# Side-chain swaps in an antibody against a winged helix-turn-helix regulator

The target, an archaeal winged helix-turn-helix transcriptional regulator or a domain of it: MKDDKFLKCIVDANRRKILKFLGEGEKCVNEISEFTGIEQSLVSHHLKMLRDCGLVKGRQDGKKTMYSLSDDEIYSIIKMIEKVAYKIIKECE

The starting antibody Fv: VH: QVQLVQSGAEVKKPGASVKVSCKAFGYNFAQSILHWVRQAPGQGLEWVGWIFPDYGSTAYAQKFQGRVTMTRDTSISTAYMELSRLRSDDTAVYYCARVQPKLGGALASWGQGTMVTVSS VL: DIQMTQSPSSVSASVGDRVTIACQASQYISDYLNWYQQRPGKAPQLLIYKASSLLSGVPSRFSGSGSGTDFTLTINSLQPEDFATYYCQQNEDLPYTFGGGTKLEIK

Predicted starting complex, target first:
């Protein structure tokens, strides 16, 4: 189901961090690696998974692929999930 | 050795602009994110924004949107931060700092700081 | 924005003491938490990245712990050079934000 595919794709903290960073606009793999602190080959692996989920799209720019969010609402959804999770974690302590 | 060398202290009047430079040595300037962080006298650290020199892409803290512009000249490995419509509460030391991805994206290398004083 | 609350704001301690500094994030930040030391008149210097990883060359008396929202910097057996201001900083999401700092003073 589409909703299950979406949810499974965003469970990973690294993929959520990448998605939030793409909320700032188009980025290449190296820029994402610099921001996230994640090794470039692993960033590429996550970007492939995110593209397969339909959450990011790629645009070829010379030798580099520029990645962006498929829908601007993705950023807002991730931010909301993380805000609510903070409230719940504090209450479960 | 990685080194970030900043331009000298500036004194400005309210309403003016300032442009601080940060020259990089010892690493691939174009492929490394550079951050700007400021510190008002006796106060804590405040993130201003970052630039990725290769494409010139930037992100700014909301507080500075519309007043800050970060640029670079990759031919001389130099980044710039320009802050416009200065006010007295912009008085601070402005630092540039380099990200190091192997360190989880932490700010591993810092410039010496540039004091910007805004007074009548 | 993710707010970083740091406590205490200042602490007085003697050489040889053990000091603990706390940092709390307003949102889940996983382990994207860094600690910096700033001596008077100097730029900050990175001590700890990814919550608990010690930068090469930093003395082993420094340690970091925590994940999620609650983090701690611990300095065992304080040395004279450790009297400085310490800042936590999150790099999980933009804008990057710092704690208010903890000034460590000699008693």
């Amino acid at each position: 189901m589409k909703d299950d595919k979406f949810l499974k794709c965003i469970v990973d903290a690294n993929r959520r961090k990448i998605l939030k960073f793409l909320g700032e606009g188009e980025k290449c793999v190296n820029e994402i690696s610099e921001f996230t602190g994640i090794e470039q080959s692993l960033v590429s692996h996550h970007l492939k998974m995110l593209r397969d989920c339909g959450l990011v799209k790629g645009r070829q720019d010379g030798k580099k692929t520029m990645y962006s969010l498929s829908d601007d609402e993705i950023y807002s959804i991730i931010k909301m999930i993380e805000k609510v999770a903070y409230k719940i974690i504090k209450e479960c302590e | 050795q990685v080194q970030l060398v900043q331009s000298g202290a500036e004194v400005k009047k309210p309403g003016a602009s300032v442009k601080v430079s940060c020259k990089a040595f010892g690493y691939n300037f174009a492929q490394s994110i550079l951050h700007w962080v400021r510190q008002a006298p006796g106060q804590g650290l405040e993130w201003v924004g970052w630039i990725f020199p290769d494409y010139g892409s930037t992100a700014y803290a909301q507080k500075f949107q519309g007043r800050v512009t970060m640029t670079r000249d990759t031919s001389i490995s130099t980044a710039y931060m320009e802050l416009s419509r200065l006010r007295s509460d912009d008085t601070a030391v402005y630092y540039c700092a380099r990200v190091q991805p192997k360190l989880g994206g932490a700010l591993a290398s810092w410039g010496q700081g540039t004091m910007v004083t805004v007074s009548s | 924005d993710i707010q970083m609350t740091q406590s205490p704001s200042s602490v007085s301690a003697s050489v040889g003491d053990r000091v603990t500094i706390a940092c709390q994030a307003s949102q889940y930040i996983s382990d994207y938490l860094n600690w910096y030391q700033q001596r008077p008149g100097k730029a900050p210097q990175l001590l700890i990245y990814k919550a608990s990883s010690l930068l090469s060359g930093v003395p082993s008396r420094f340690s970091g712990s925590g994940s999620g929202t609650d983090f701690t910097l611990t300095i065992n057996s304080l040395q004279p050079e450790d009297f400085a201001t310490y800042y936590c900083q999150q790099n999980e999401d933009l804008p990057y934000t710092f704690g208010g700092g903890t000034k460590l003073e000699i008693k």

Antibody residues carry the prefix HC (heavy chain) or LC (light chain), and unprefixed residues belong to the target. Numbering is sequential along each chain. Every structure and outcome here is computed, so gains and losses describe predicted interface quality, untested by experiment.

The site centres on a target helix bearing Asn30, Glu31, Glu34 and Phe35. The heavy chain covers this helix and reaches nearby Phe21, the loop residue Cys28, and the strand residues Lys64 and Met66. The light chain shares Phe21 and Phe35 and meets a charged helical surface, where Lys17, Lys20 and Lys79 lie near Glu82.

## Candidate 1: LC D93E

LC Asp93, in CDR-L3, forms a salt bridge with Lys79. Lengthening it to glutamate gives a predicted gain, and the swap is carried forward.

LC Glu93 bridges to Lys20 as well as Lys79. Its longer reach probably outweighs the cost of approaching the like charge of Glu82. Elsewhere, LC Tyr32 gains a hydrogen bond to the Thr36 backbone, while the HC Gln31 backbone loses its bond to Asn30.

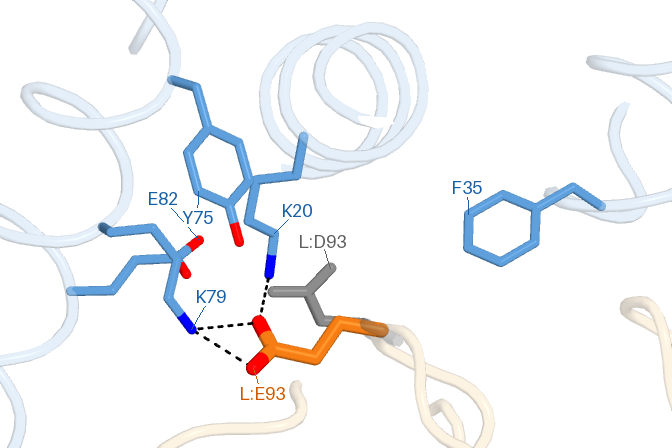
LC D93E is shown with the old side chain in gray, the new one in orange, and target residues including Lys20, Lys79 and Glu82 in blue. The close-ups each come from a single predicted structure, whose polar contacts are dashed; some don't hold up in repeat predictions, and the text doesn't count them.

## Candidate 2: HC D54N + HC S57T

In CDR-H2, HC Asp54 pairs with Lys64, and HC Ser57 hydrogen-bonds to Lys27 and Glu31. Swapping both produces a predicted loss, so neither swap is kept.

Neutral HC Asn54 has no lasting contact, and HC Thr57 holds only Glu31. Neighbouring HC Phe52 and HC Tyr55 lose contacts with Cys28. The missing charge, the added branch, or both may loosen the loop's fit.

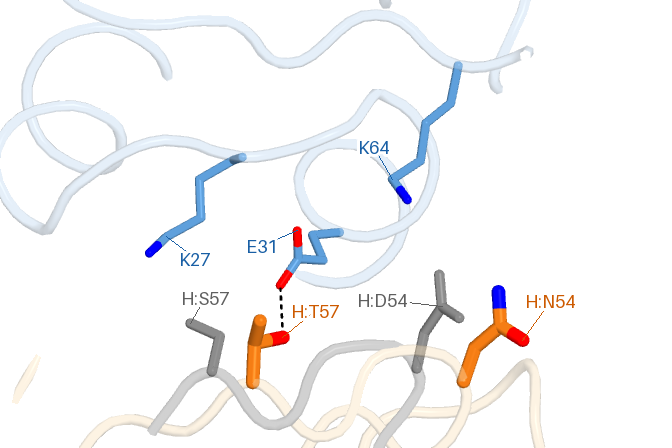
HC D54N + HC S57T appears with target Lys27, Glu31 and Lys64.

## Candidate 3: HC Y55N + LC E92R

HC Tyr55 lies against Cys28, Glu31 and Met66, hydrogen-bonding to Glu31 and the Cys28 backbone. LC Glu92 forms a salt bridge with Lys20 and bonds to Lys17 through its backbone. This candidate suffers a large predicted loss and is set aside.

The antibody can no longer be placed reliably on the target. Lost aromatic packing and a positive charge facing lysines are both plausible causes.

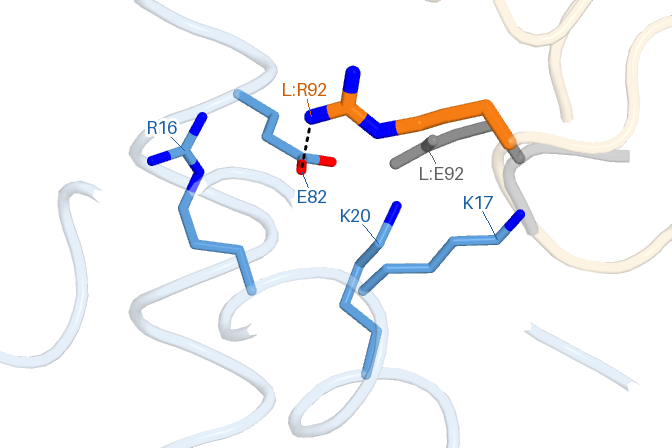
LC E92R is drawn with target Arg16, Lys17, Lys20 and Glu82.

## Candidate 4: HC S57W

Tryptophan replaces HC Ser57, the small hydrogen-bonding partner of Lys27 and Glu31. The result is a large predicted loss, and serine stays.

No dependable binding mode emerges. The bulky indole probably cannot fit where the serine hydroxyl approaches the target.

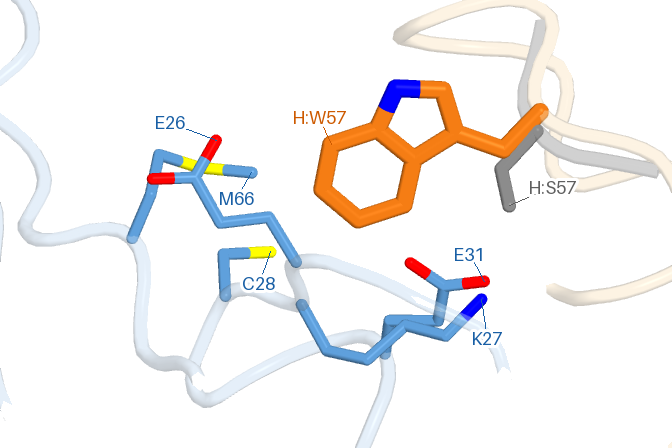
HC S57W is laid onto the earlier design's pose beside target Glu26, Lys27, Cys28, Glu31 and Met66.

## Candidate 5: HC Q31S + LC L94F

HC Gln31, in CDR-H1, hydrogen-bonds to Asn30, while LC Leu94, in CDR-L3, rests against Glu24 and Phe35. A large predicted loss rules this pair out.

The modelled complex is too uncertain to show new contacts. Serine may fall short of Asn30, or phenylalanine may crowd the surface around Phe35.

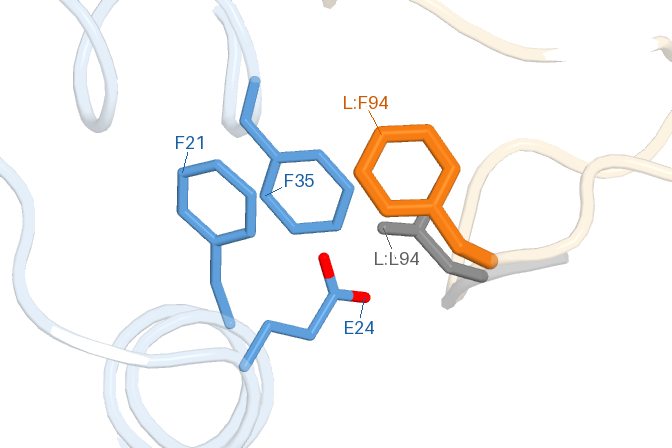
LC L94F is shown with target Phe21, Glu24 and Phe35.

## Candidate 6: HC Q31K + HC G105R

Lysine replaces HC Gln31, the partner of Asn30. Arginine replaces HC Gly105, a CDR-H3 residue that grazes Glu34, Phe35 and Gly37. The predicted loss is large, and the best design so far is unchanged.

Again the placement is unreliable. Although Glu34 might attract a positive charge, a glycine site may have no room for arginine. The lysine could also contribute.

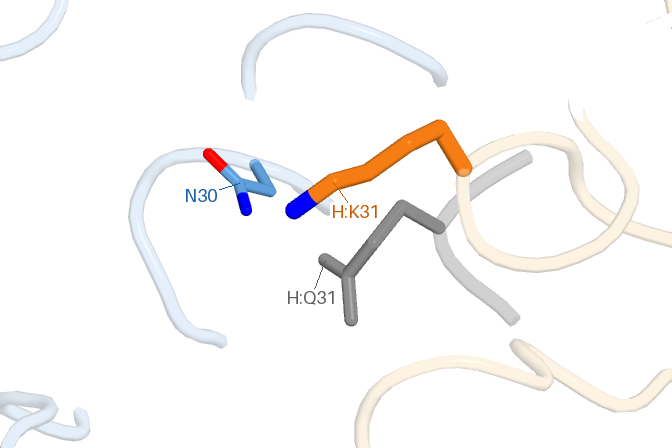
HC Q31K appears beside target Asn30.

## Candidate 7: LC Y32E

LC Tyr32, in CDR-L1, lies along Lys17 and hydrogen-bonds to the Thr36 backbone. Glutamate here brings a predicted loss and is not retained.

LC Glu32 still touches Lys17 and adds a salt bridge to it, but the Thr36 bond disappears. HC Tyr55 also loses its bonds to Cys28 and Glu31. The new charge pair apparently cannot make up for what tyrosine supplies.

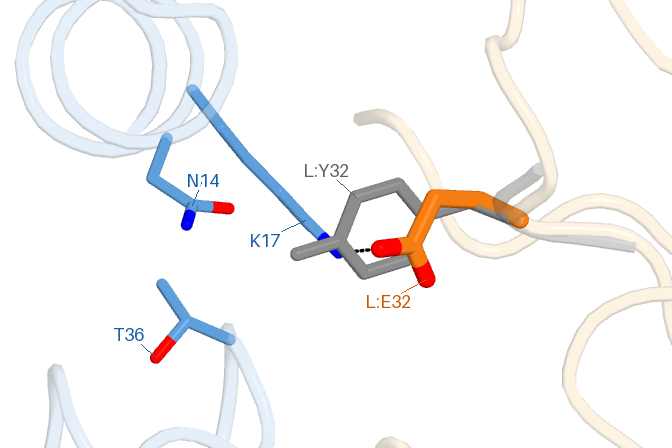
LC Y32E is drawn with target Asn14, Lys17 and Thr36.

## Candidate 8: HC W50N

HC Trp50, in CDR-H2, presses against Phe21 and Phe35. Replacing it with asparagine yields a large predicted gain, making this the best design so far.

HC Asn50 has no persistent contact with the target, so the contacts do not explain the gain. One possibility is that tryptophan crowds the interface even while making reasonable-looking aromatic contacts.

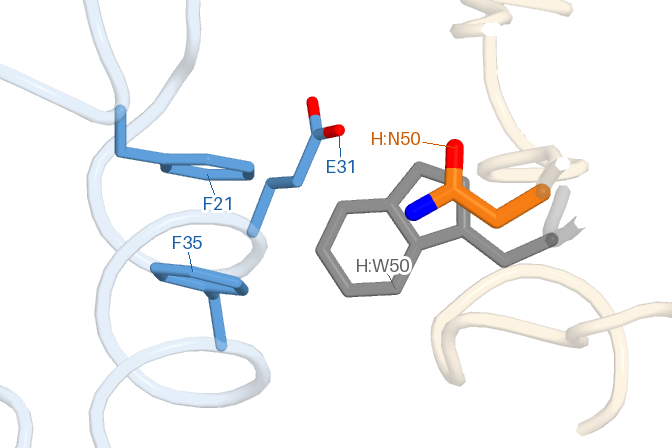
HC W50N is shown with target Phe21, Glu31 and Phe35.

## Candidate 9: HC Q31N + LC E92D

Each swap shortens a side chain by a methylene. HC Gln31 bonds to Asn30 through side chain and backbone, while LC Glu92 pairs with Lys20 and offers its backbone to Lys17. Together the swaps cause a large predicted loss and are dropped.

The antibody shifts on the target. HC Asn31 still bonds to Asn30, and LC Asp92 bridges Lys20 and Lys79 but gives up the Lys17 bond. LC Lys50 moves near the like-charged Lys17, and HC Tyr55 loses its hydrogen bonds. The shorter side chains may reach their partners at the expense of the wider fit.

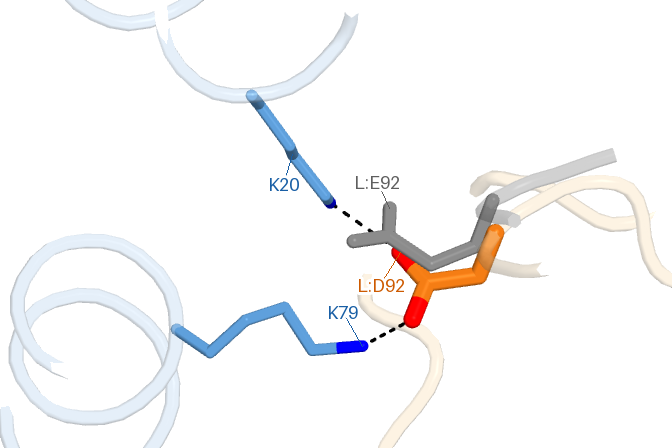
LC E92D appears with target Lys20 and Lys79, with the old binder laid onto the new pose.

## Candidate 10: LC Y32F

This swap removes only the hydroxyl of LC Tyr32, the residue that contacts Lys17 and bonds to the Thr36 backbone. A predicted loss follows, so tyrosine remains.

LC Phe32 keeps the Lys17 packing but cannot make the Thr36 bond. Hydrogen bonds from HC Ser57 to Lys27 and from the LC Glu92 backbone to Lys17 also vanish. Since glutamate likewise misses Thr36, the position seems to need a hydroxyl held at tyrosine's reach.

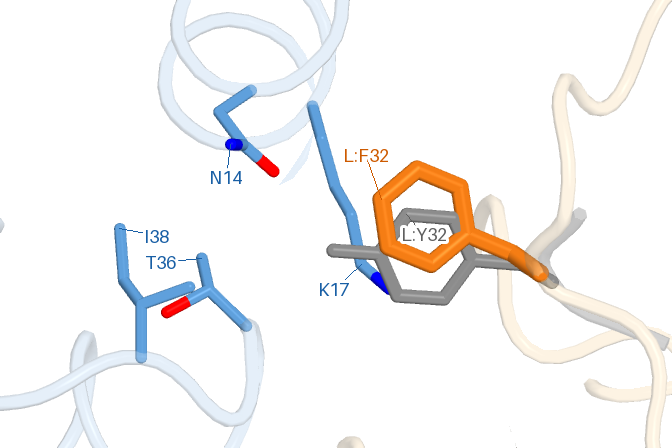
LC Y32F is drawn with target Asn14, Lys17, Thr36 and Ile38.

## Candidate 11: LC S30N + LC Y96L

LC Ser30, in CDR-L1, has no consistent target contact, and LC Tyr96, in CDR-L3, leans on Phe35. The pair earns a predicted gain, and both swaps join the best design so far.

LC Asn30 only brushes Ala13, and LC Leu96 only brushes Phe35, but LC Tyr32 now also packs against Thr36. Less bulk near Phe35 may let the light chain settle, although neither swap can be credited separately.

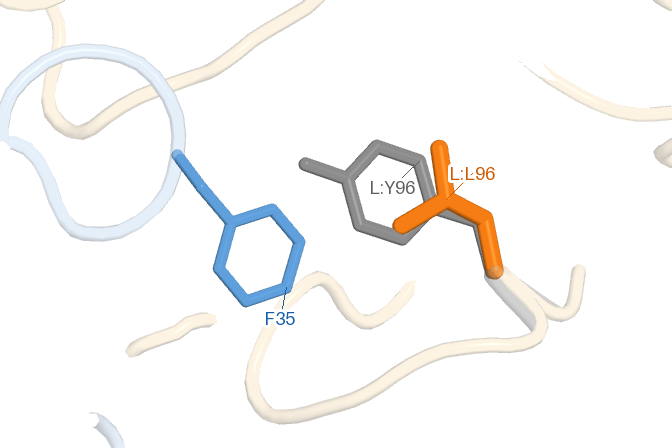
LC Y96L is shown beside target Phe35.

## Candidate 12: HC F52R + HC G104A

HC Phe52 covers Cys28 and Glu31, while HC Gly104, in CDR-H3, skims Phe35, Thr36 and Gly37. This candidate is discarded after a large predicted loss.

HC Arg52 touches Glu31, bonds to Asn30 and pairs with Glu34, but leaves Cys28 and sits near positive Lys64. HC Ala104 makes only faint contact. HC Gln31 loses its bond to Asn30, as does HC Ser57 to Lys27. Arginine may disrupt the existing polar network, and alanine may constrain CDR-H3.

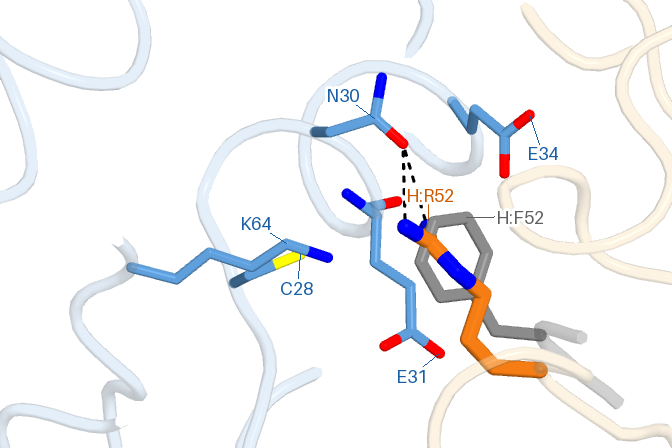
HC F52R appears with target Cys28, Asn30, Glu31, Glu34 and Lys64.

## Candidate 13: HC I33Y + LC Y28L

HC Ile33, in CDR-H1, nestles against Glu31, Glu34 and Phe35, with its backbone bonded to Glu34. LC Tyr28, in CDR-L1, contacts Tyr86 and hydrogen-bonds to target Glu93. Swapping them leads to a large predicted loss, and both original residues stay.

HC Tyr33 reaches Phe21 and bonds to Glu31, but lacks the Phe35 contact and the backbone bond. LC Leu28 touches Ile89 instead of the former partners. HC Phe52 and HC Tyr55 also lose contacts, suggesting that the new ring displaces CDR-H2, though the light-chain swap may share the blame.

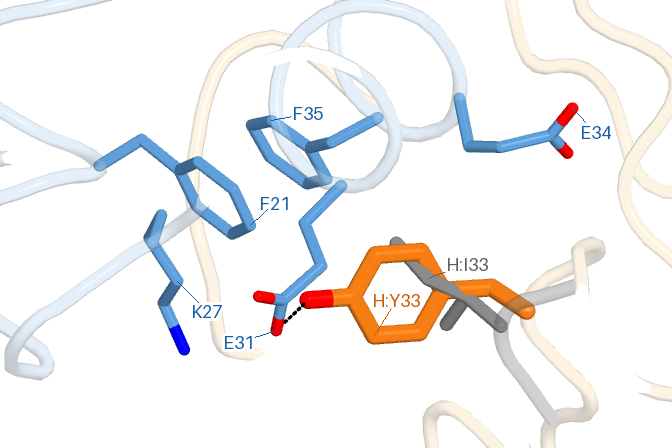
HC I33Y is drawn with target Phe21, Lys27, Glu31, Glu34 and Phe35.

## Candidate 14: HC Y55W + LC N91M

HC Tyr55 combines packing and hydrogen bonding at Cys28 and Glu31, and also touches Met66. LC Asn91 bonds to Lys17 through its backbone. The outcome is a predicted loss, leaving the best design so far in place.

HC Trp55 retains only Met66, probably because indole cannot reproduce tyrosine's hydrogen-bond geometry. LC Met91 preserves the backbone bond, but LC Tyr32 loses hold of Thr36, so either swap could matter.

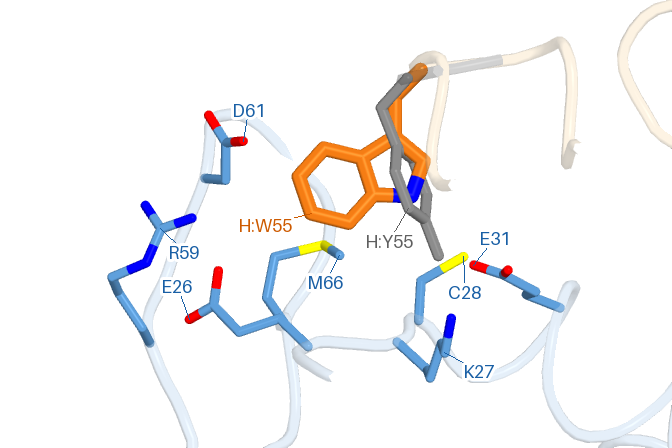
HC Y55W is shown with target residues including Cys28, Glu31 and Met66.

## Candidate 15: HC G104V + LC L96I

Beta-branched residues replace HC Gly104, which lightly touches Phe35, Thr36 and Gly37, and LC Leu96, which just reaches Phe35. They give a predicted loss and are not carried forward.

HC Val104 packs against Gly37, and new hydrogen bonds link LC Tyr32 to Asn14 and LC Asn91 to the Phe35 backbone. However, HC Ser32 and HC Pro101 lose contacts with Glu34, and LC Tyr32 loses its Thr36 bond. Branching may push these loops out of their preferred fit.

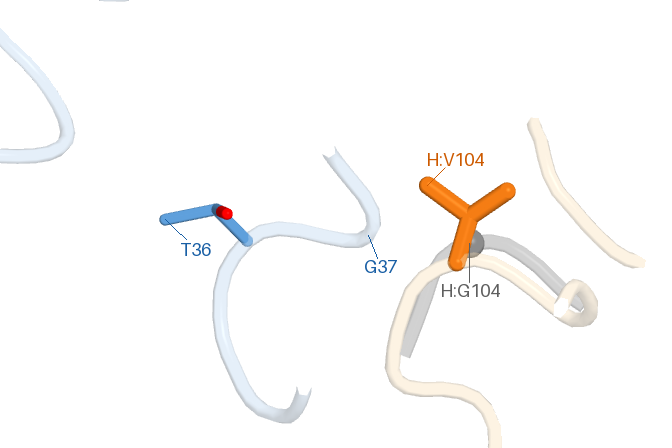
HC G104V appears with target Thr36 and Gly37.

## Candidate 16: HC P101R + LC Q27V

HC Pro101, in CDR-H3, rests on Glu34, while LC Gln27 makes glancing contact with Lys79, Glu82, Lys83 and Tyr86. The prediction is essentially unchanged, and the swaps are not adopted.

HC Arg101 stretches across Ser33, Glu34, Gly37 and Glu39 without forming a salt bridge, and LC Val27 grazes Tyr86. The broader contact may be offset by the cost of ordering a flexible side chain.

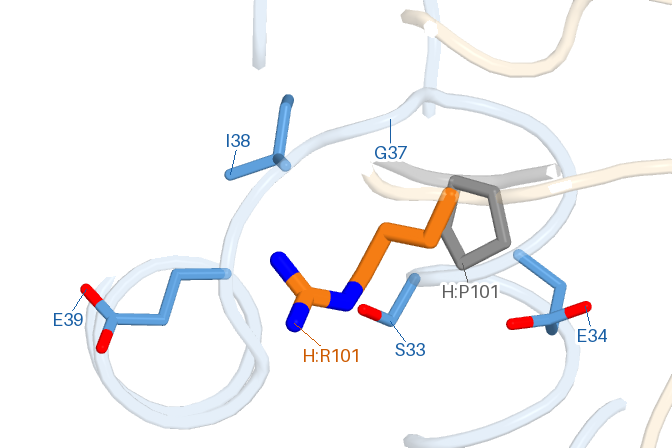
HC P101R is drawn with target Ser33, Glu34, Gly37, Ile38 and Glu39.

## The resulting design: HC W50N + LC S30N + LC D93E + LC Y96L

Candidate 11 is the best overall, with a confidently modelled interface and a large predicted gain over the start.

Its sequence: VH: QVQLVQSGAEVKKPGASVKVSCKAFGYNFAQSILHWVRQAPGQGLEWVGNIFPDYGSTAYAQKFQGRVTMTRDTSISTAYMELSRLRSDDTAVYYCARVQPKLGGALASWGQGTMVTVSS VL: DIQMTQSPSSVSASVGDRVTIACQASQYINDYLNWYQQRPGKAPQLLIYKASSLLSGVPSRFSGSGSGTDFTLTINSLQPEDFATYYCQQNEELPLTFGGGTKLEIK

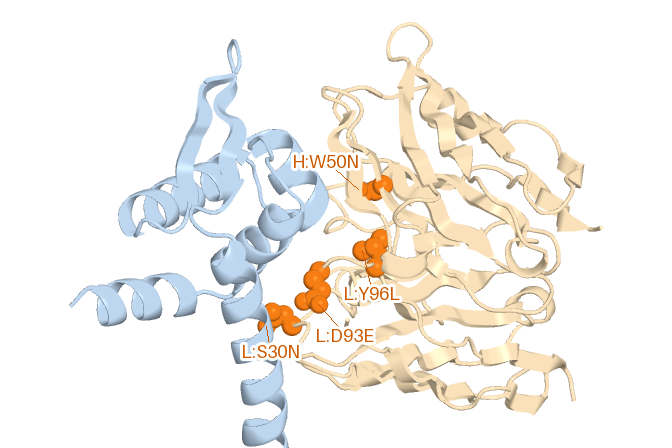
The whole final complex shows the target in pale blue, the antibody in pale orange, and side chains that differ from the start as orange spheres.

## What this target wants from a binder

On the light chain, the predictions favor long acidic side chains facing the lysines: LC Glu92 at Lys20, and LC Glu93 between Lys20 and Lys79. They also favor LC Tyr32, whose ring meets Lys17 while its hydroxyl reaches Thr36. Aliphatic LC Leu94 covers Phe21 and Phe35, while LC Tyr28 and the framework residues LC Thr69 and LC Asp70 extend the interface to Tyr86 and Lys90.

On the heavy chain, the favored arrangement places polar HC Gln31 and HC Ser32 and aliphatic HC Ile33 along the central helix. Aromatic HC Phe52 and HC Tyr55 cover Cys28 and Glu31, acidic HC Asp54 meets Lys64, and small HC Ser57 meets Lys27. Much of this evidence comes from paired swaps, so individual preferences are less certain.

Near Phe35, the predictions favor less bulk, clearly at HC position 50 and possibly at LC position 96. They disfavor a large residue at HC position 57 and removal of the LC Tyr32 hydroxyl. More tentatively, they disfavor a positive charge facing the lysines and added side chains at HC Gly104 or HC Gly105. A new salt bridge or hydrogen bond is not enough for a predicted gain when established contacts give way around it.